An antibody Fv against ribosomal protein L19

The binder covered a lysine-rich stretch of strands and neighbouring loops, dotted with acidic side chains, on 50S ribosomal protein L19 from Candidatus Roizmanbacteria. All structures and binding effects here were inferred by computation rather than observed.

The target sequence, possibly one domain of the protein, was MANHIIVKDVDCKIGDTIKISYSFKEGDKFKKQIFQGILLAIKGEGNNRMITVRKLSHDNLGIERIFPVISPFIESVTVVKHGVVRRSKLYFIRKLSESELRDRLT

The starting Fv was VH: DVQLQQSGAELVRPGASVKLSCKASGYLFRYYLMHWVKQTPVHGLEWIGAINAGSGWNAYSQKFKGKATKTADKSSSTAYMELRSLTSEDSAVYYCTIKDPLIDALGYWGQGTLVTVSS VL: DIVMTQSPKSMSMSVGERVTLSCKASENVENALSWYQQKPEQSPKLLIYGASNRFTGVPDRFTGSGSATDFTLTLSSVQAEDLADYYCGQNLYSPYTFGAGTKLELK

Backbone model:
Amino acid sequence: MANHIIVKDVDCKIGDTIKISYSFKEGDKFKKQIFQGILLAIKGEGNNRMITVRKLSHDNLGIERIFPVISPFIESVTVVKHGVVRRSKLYFIRKLSESELRDRLT
Amino acid sequence: DVQLQQSGAELVRPGASVKLSCKASGYLFRYYLMHWVKQTPVHGLEWIGAINAGSGWNAYSQKFKGKATKTADKSSSTAYMELRSLTSEDSAVYYCTIKDPLIDALGYWGQGTLVTVSS
Amino acid sequence: DIVMTQSPKSMSMSVGERVTLSCKASENVENALSWYQQKPEQSPKLLIYGASNRFTGVPDRFTGSGSATDFTLTLSSVQAEDLADYYCGQNLYSPYTFGAGTKLELK
């Protein structure tokens, strides 16, 4: 139902291209990773809110990541491009991938 | 134009504390990570940590945990760093610097604050 | 911590010469490598980010290249105003780490 969400003090709208900089543990080190993609979905309520972001590649292999909005591992979020994307196009983008890679830890 | 104005030089006694400030202008303070970097002739540039004033995200290099405490005040667009239990090894120039999220790099630096701990 | 090793420690050049500075990371830092210029009594100034991208206002005689562990900064034609210390730094792993620098001097 919601078409926008505040993530780390940044207002993100479904269809926007957003860039998420986050840290995750790799071995004994914390590695920064940047995930840039289209904000496809907002789910949950309050502190349980999640966003789904889909990175597209030229080979039609899409990767989706789900981020808890309040995750302490998100360093920053930036809106790279505001999108005007119809719901049917967002659904089409999602169906381009025959496999989904999910990282449950963000 | 992005500008970072740091507080003036400090001459302090061993064992004391000092609180440095860094005022940002020309951008939305809440959207960027403020980083702090120590520079000495012996150790060169050393990353202390970063803070996101918008989210309160706060990270420290292990070397500086217990030594440095970073805070931020969104209403004044000012970041602070307190150094405690000062020793001569804390004598340095301390920079604040902003990571530009679009390029993911430390693109804007304050002029530096010289801290001198005299015996 | 990731160790950033710069070479040479210093070099003397004439105006107009081509200069190549080296930075090697102890572990793979992908392209998360920046180059900084620091003149006496000044703060560091970003030159190159993402290994090869010039920051705003940086002359095109500065060229960054490399990836993973081996990086170079090339000045195609050194000018008098390029005399400074040059640092590399990685920001892929916490803590961010910097090289010890290369001092560029005129003959």
């Amino acid at each position: 139902m919601a078409n926008h969400i505040i993530v780390k003090d940044v207002d993100c709208k479904i269809g926007d291209t957003i860039k998420i900089s986050y840290s995750f543990k790799e071995g004994d080190k914390f590695k920064k990773q940047i995930f840039q993609g289209i904000l496809l979905a907002i789910k949950g309520e309050g502190n349980n809110r999640m966003i789904t972001v889909r990175k597209l590649s030229h080979d039609n292999l899409g990767i989706e990541r789900i981020f808890p909005v309040i995750s302490p591992f998100i360093e920053s979020v930036t809106v790279v491009k505001h999108g005007v994307v119809r719901r049917s196009k967002l659904y089409f983008i999602r169906k381009l991938s025959e496999s989904e890679l999910r990282d449950r830890l963000t | 134009d992005v500008q970072l104005q740091q507080s003036g030089a400090e001459l302090v006694r061993p064992g004391a504390s000092v609180k440095l400030s860094c005022k940002a202008s020309g951008y939305l303070f809440r959207y960027y990570l403020m980083h702090w970097v120590k520079q000495t002739p012996v150790h060169g540039l050393e990353w202390i940590g970063a803070i996101n004033a918008g989210s309160g995200w706060n990270a420290y290099s292990q070397k500086f945990k217990g030594k440095a405490t970073k805070t931020a005040d969104k209403s004044s667009s000012t970041a602070y760093m307190e150094l405690r239990s000062l020793t001569s090894e804390d004598s340095a120039v301390y920079y604040c610097t902003i990571k530009d999220p679009l390029i993911d790099a430390l693109g804007y630096w304050g002029q530096g604050t010289l801290v001198t701990v005299s015996s | 911590d990731i160790v950033m090793t710069q070479s040479p420690k210093s070099m003397s050049m004439s105006v107009g010469e081509r200069v190549t500075l080296s930075c090697k990371a102890s572990e793979n830092v992908e392209n998360a490598l920046s180059w900084y210029q620091q003149k006496p009594e000044q703060s560091p100034k970003l030159l190159i980010y993402g290994a090869s991208n010039r920051f705003t206002g940086v002359p095109d005689r500065f060229t960054g290249s490399g990836s993973a562990t081996d990086f170079t900064l090339t000045l195609s034609s050194v000018q008098a105003e390029d005399l400074a210390d040059y640092y590399c730094g990685q920001n892929l792993y916490s803590p961010y780490t910097f090289g010890a620098g290369t001092k560029l001097e005129l003959k």

HC and LC mark the binder's heavy and light chains, each numbered sequentially. In the starting model, the HC lay against target Lys8 to Val10, Lys19, Glu75 and Thr78, while the LC followed target Lys29 to Lys32. Each design was made from the baseline, the best sequence so far, and compared with it.

Under HC Gly54 to Arg and LC Glu27 to Gln, predicted affinity moved downward. The CDR-H2 glycine had only grazed target Asp9, while the CDR-L1 glutamate had formed a salt bridge with target Lys29. No reliable pose emerged, so lost charge pairing and added bulk were only possible explanations.

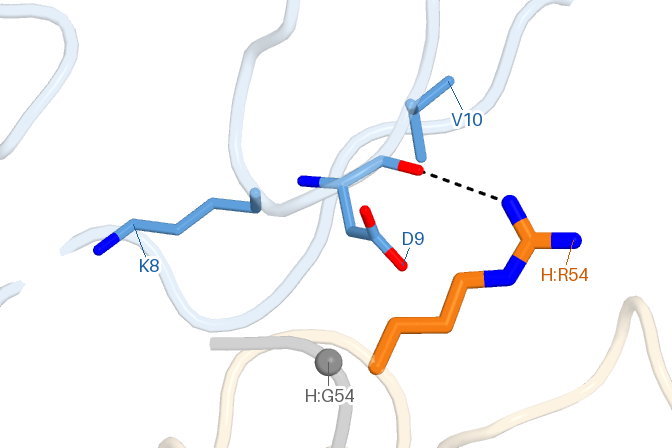
HC Gly54 to Arg near target Lys8, Asp9 and Val10, with the old side chain gray, the new one orange and target residues blue. Here and below, any dashes link polar atoms that lie close in one sampled model; the text follows the consensus of the predictions, so the two can differ.

Predicted affinity after HC Pro101 to Asn, HC Asp104 to Gln and LC Tyr93 to Glu stood below the baseline's. In CDR-H3, the proline backbone had hydrogen-bonded to target Lys19, and the aspartate had paired with target Lys32. The CDR-L3 tyrosine had bonded to target Glu26, which a glutamate might repel, although the complex could not be modelled confidently.

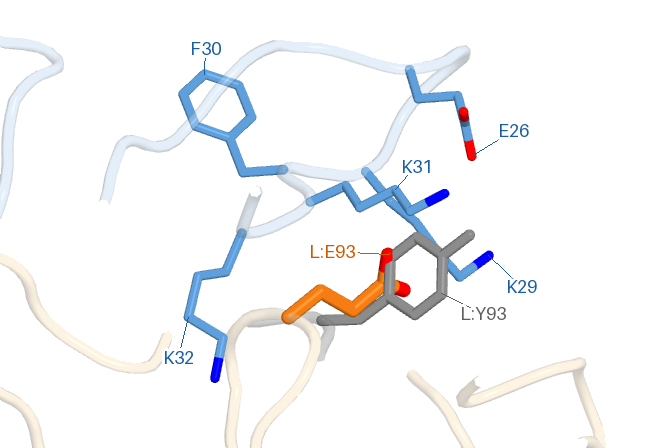
LC Tyr93 to Glu, laid onto the earlier pose, beside target Glu26 and Lys29 to Lys32.

When HC Lys99 to Leu was applied, binding was predicted to strengthen. This CDR-H3 lysine had formed a salt bridge with target Glu75 but sat close to the like charge of target Lys32. Leucine only brushed Lys32, which gained a hydrogen bond from LC Tyr96 while losing one from LC Asn91 and its packing against HC Asp104. Relief of repulsion apparently outweighed the lost salt bridge. This became the baseline.

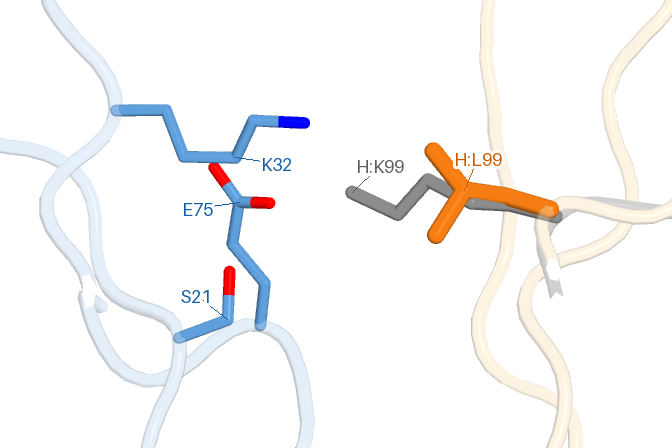
HC Lys99 to Leu near target Ser21, Lys32 and Glu75.

Under LC Asn91 to Thr and LC Ser94 to Asp, computed affinity fell sharply, and no dependable pose remained. These CDR-L3 residues had bonded through their backbones to target Lys32 and Phe30, respectively. New side chains can disturb such bonds by reshaping a loop, which may have happened here.

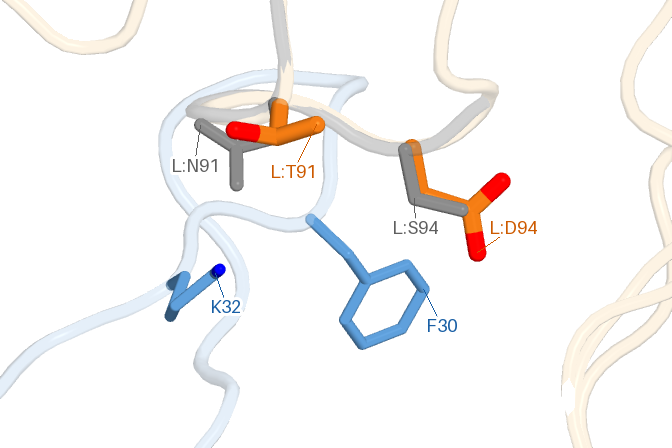
LC Asn91 to Thr and Ser94 to Asp beside target Phe30 and Lys32.

After HC Leu99 to Ala, Pro101 to Gly and Leu102 to Asn, expected affinity was lower than the baseline's. Alanine made no lasting contact, glycine kept the backbone bond to target Lys19, and asparagine scarcely reached that lysine. The packing of both proline and Leu102 on target Thr78 was gone, suggesting that CDR-H3 benefited from nonpolar bulk and rigidity.

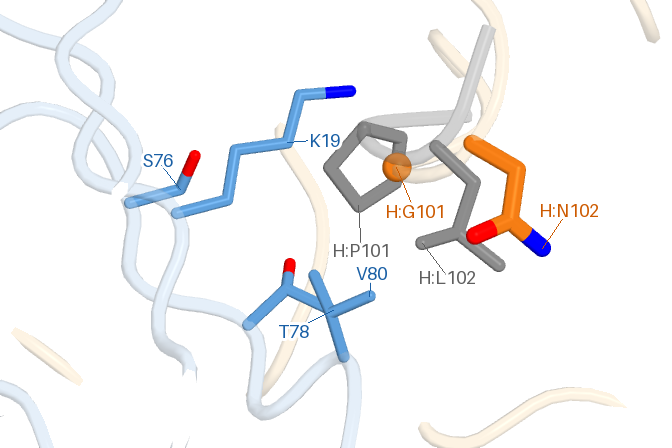
HC Pro101 to Gly and Leu102 to Asn near target Lys19, Ser76, Thr78 and Val80.

With HC Leu33 to His, HC Trp57 to Lys and LC Leu92 to Trp, binding was predicted to weaken greatly. Both HC residues had packed on target Glu75, while the LC leucine had rested on target Lys31 and paired backbones with Lys32. Both patches were altered at once, and without a credible pose the cause stayed unresolved.

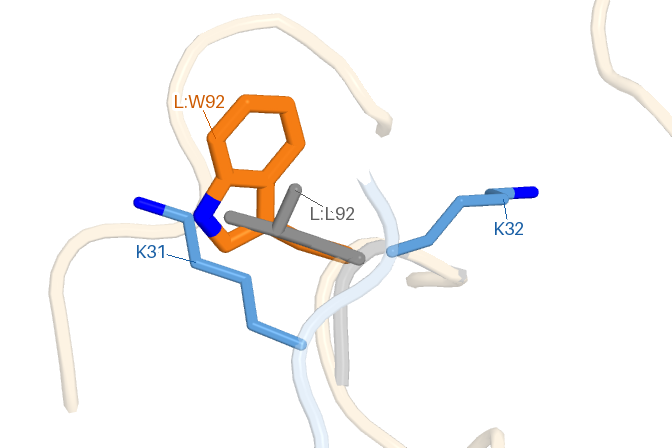
LC Leu92 to Trp, laid onto the earlier pose, beside target Lys31 and Lys32.

Under HC Ser55 to Glu, LC Tyr93 to Phe and LC Tyr96 to His, modelled affinity declined. Glutamate barely met target Lys8, where the CDR-H2 serine had packed. Phenylalanine still lay on target Lys29 and Lys31 but lacked the hydroxyl that had bonded to Glu26, and histidine lost the bond to target Lys32. Any of these losses could have contributed.

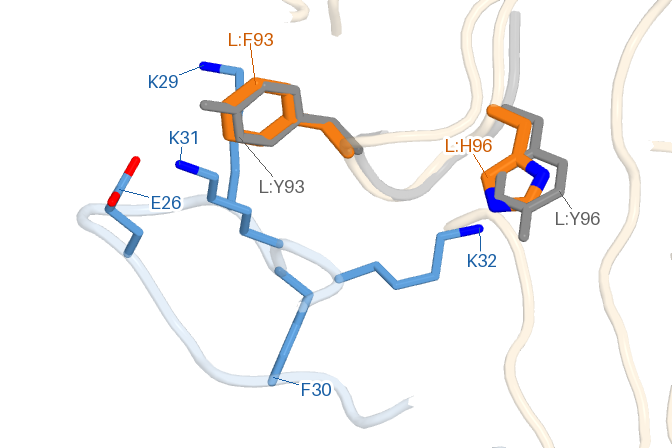
LC Tyr93 to Phe and Tyr96 to His near target Glu26 and Lys29 to Lys32.

Predicted affinity after HC Asn52 to Glu and LC Ser94 to Thr stood far below the baseline's. The CDR-H2 asparagine had bonded to the backbone of target Glu75, and the serine had paired backbones with target Phe30. Glutamate lacks the amide's hydrogen donor and would bring acid near acid, but the pose was too uncertain to confirm that reading.

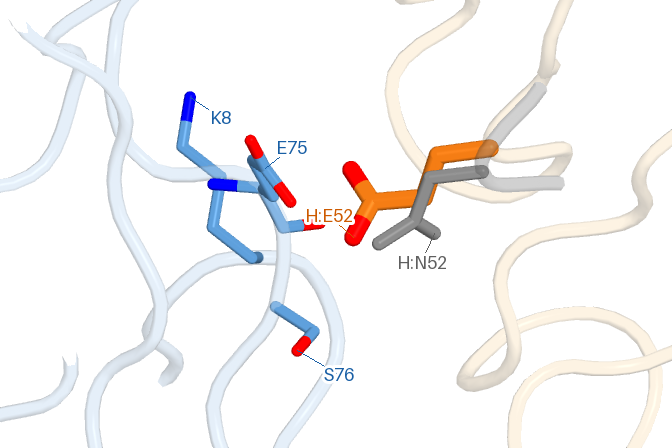
HC Asn52 to Glu, laid onto the earlier pose, near target Lys8, Glu75 and Ser76.

When HC Arg30 to Leu and Leu33 to His were applied in CDR-H1, predicted binding stayed about the same. Position 30 lost a marginal contact with target Asp9, and histidine only skimmed target Glu75 and Ser76 where leucine had packed on Glu75. New bonds from HC Ser55 to target Lys8 and Glu75 may have compensated. The baseline was kept.

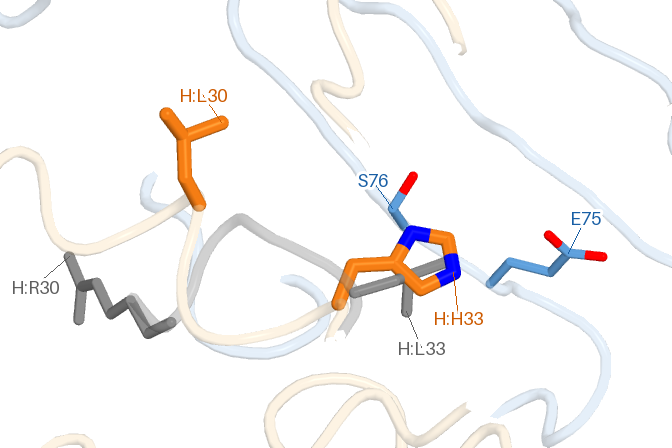
HC Arg30 to Leu and Leu33 to His near target Glu75 and Ser76, with the old binder laid onto the new pose.

Under HC Tyr32 to Arg and Leu33 to Thr, predicted affinity rose greatly. Neither residue at position 32 held a steady target contact. Threonine kept the packing on target Glu75 and added a hydrogen bond, as suits a small hydroxyl side chain beside a carboxylate. HC Ser55 also bonded to the Glu75 backbone, and HC Trp57 traded a bond to target Pro72 for packing on Ile74. Threonine offered the more visible explanation, but neither replacement was tested alone. Both entered the baseline.

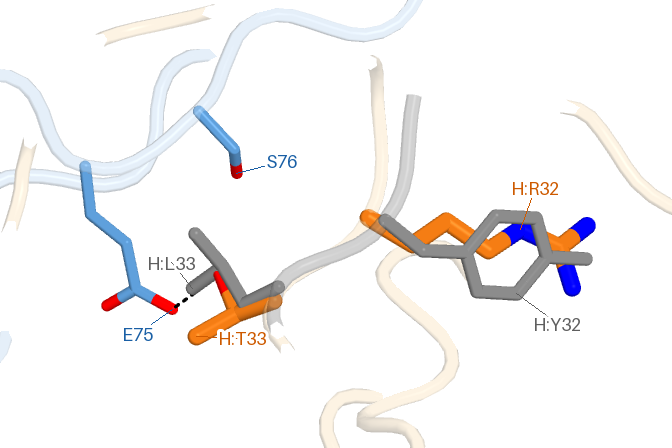
HC Tyr32 to Arg and Leu33 to Thr near target Glu75 and Ser76.

After HC Trp57 to Arg and Leu102 to Lys, computed affinity lay far below the baseline's. Arginine contacted target Pro72 in place of tryptophan's packing on Ile74 and Glu75, and HC Thr33 lost Glu75 too. The salt bridge from HC Arg30 to target Asp9 also broke. Lysine kept the backbone bond to target Lys19 but brought a like charge near it. Loosening around Glu75 plausibly contributed.

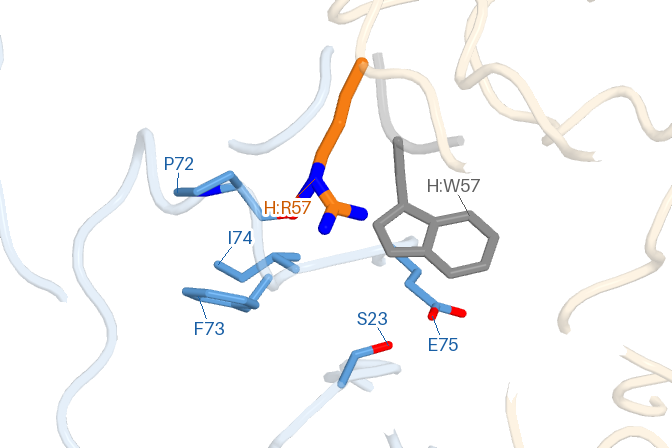
HC Trp57 to Arg near target Ser23 and Pro72 to Glu75.

With HC Arg30 to Lys, HC Asp100 to Gln and LC Tyr93 to Phe, binding was expected to weaken. Lysine kept the salt bridge to target Asp9 without arginine's packing, and position 100 had no steady contact either way. Phenylalanine again gave up the bond to target Glu26, suggesting, without isolating it, a role for the hydroxyl.

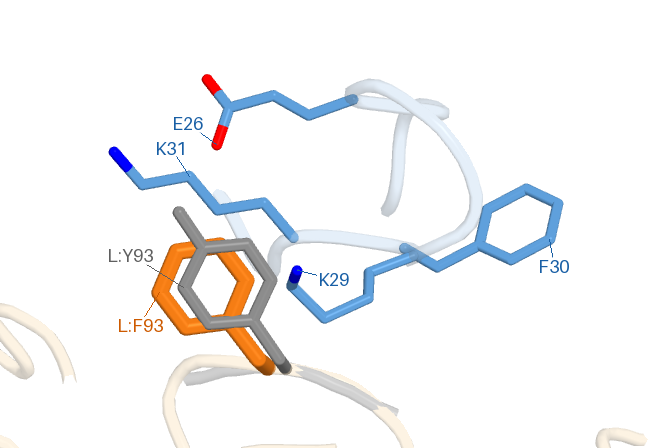
LC Tyr93 to Phe beside target Glu26 and Lys29 to Lys31.

Under HC Leu28 to Ile, predicted affinity hardly moved. Neither isomer engaged the target from this CDR-H1 position, although nearby HC Arg30 gained a bond to the backbone of target Asp9. The replacement was set aside.

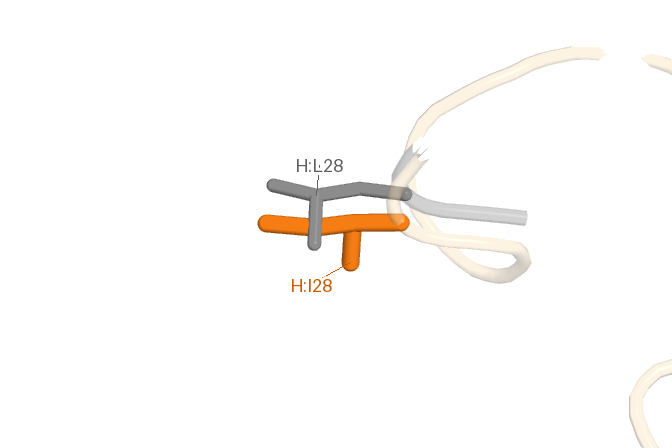
HC Leu28 to Ile, with no target residue close enough to be drawn.

Modelled affinity after LC Tyr96 to Glu stood about level with the baseline's. The CDR-L3 tyrosine's hydrogen bond to target Lys32 disappeared, and glutamate formed no lasting salt bridge in its place. That bond thus appeared dispensable, and the baseline was unchanged.

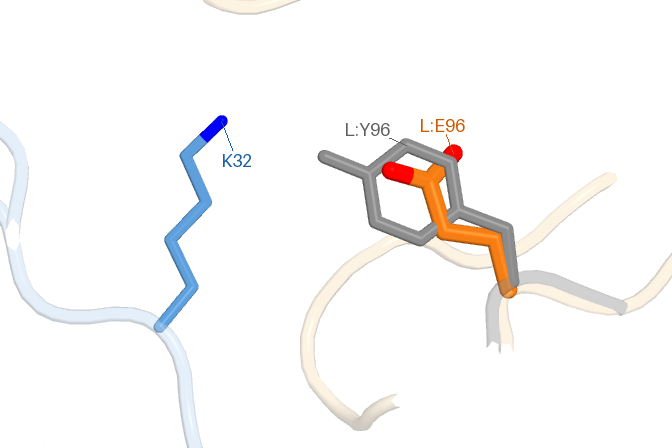
LC Tyr96 to Glu near target Lys32.

When HC Ser55 to Glu and Asp104 to Gln were applied, binding was predicted to weaken severely, with no trustworthy pose. Serine had fitted against target Lys8 and the Glu75 backbone, while aspartate had packed on target Ile34 and paired with Lys32. Glutamine could not supply that charge, and glutamate may have been repelled by Glu75.

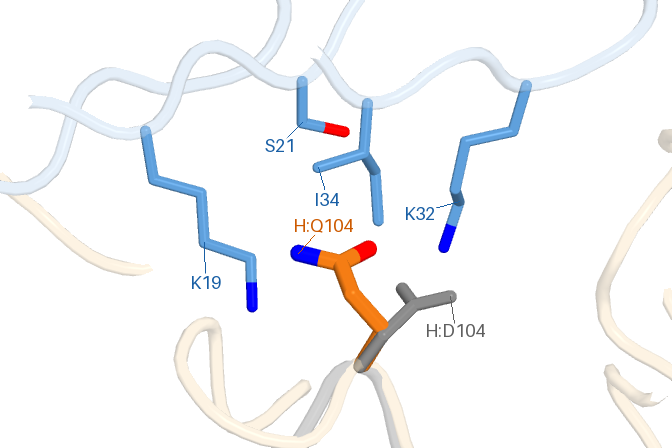
HC Asp104 to Gln, laid onto the earlier pose, near target Lys19, Ser21, Lys32 and Ile34.

Under HC Leu28 to Ile, Tyr31 to Leu and Gly107 to Asp, predicted affinity moved upward. Tyrosine had packed on target Asp9 and Val10, whereas leucine only grazed Val10. Positions 28 and 107 made no steady contact, and HC Arg30 again gained its bond to the Asp9 backbone. Since Ile28 alone had produced that bond without benefit, the contacts did not explain the gain. All three replacements were kept.

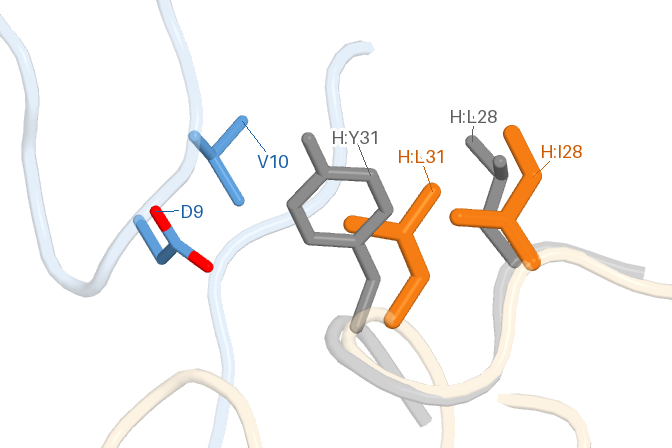
HC Leu28 to Ile and Tyr31 to Leu near target Asp9 and Val10.

This design was the best overall, with a confidently modelled interface and predicted binding far stronger than at the start. It carried HC Ile28, Leu31, Arg32, Thr33, Leu99 and Asp107 with the original LC.

Its sequence was VH: DVQLQQSGAELVRPGASVKLSCKASGYIFRLRTMHWVKQTPVHGLEWIGAINAGSGWNAYSQKFKGKATKTADKSSSTAYMELRSLTSEDSAVYYCTILDPLIDALDYWGQGTLVTVSS VL: DIVMTQSPKSMSMSVGERVTLSCKASENVENALSWYQQKPEQSPKLLIYGASNRFTGVPDRFTGSGSATDFTLTLSSVQAEDLADYYCGQNLYSPYTFGAGTKLELK

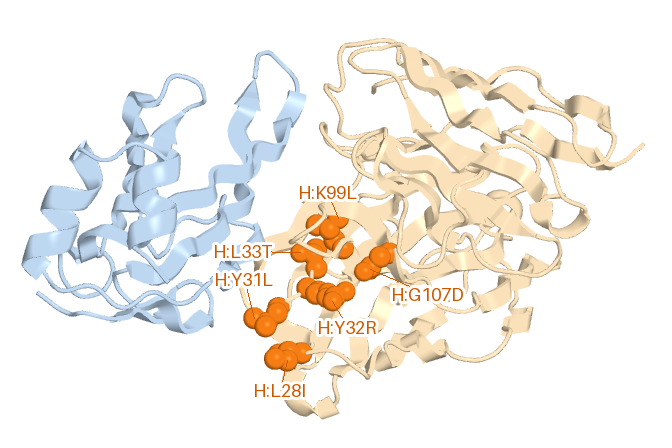
The final complex, with the target pale blue, the binder pale orange and side chains differing from the start as orange spheres.

The predictions favored meeting target Glu75 with neutral polar side chains at HC Thr33, Asn52 and Ser55, backed by the ring of HC Trp57. Near target Lys32, they favored uncharged leucine over lysine at HC 99. The best model paired target Lys29, Lys31 and Lys32 with the acids LC Glu27, LC Glu30 and HC Asp104, and target Asp9 with HC Arg30 and framework Lys74. It also retained nonpolar HC Pro101 and Leu102 on target Thr78, the backbone pairing of LC Leu92 and Ser94, and the LC Tyr93 hydroxyl at target Glu26. Although most evidence came from combined replacements, the predictions argued against placing like charges together, replacing HC Trp57 with a basic residue, neutralizing HC Asp104, or disturbing the loops that bonded to the target through their backbones.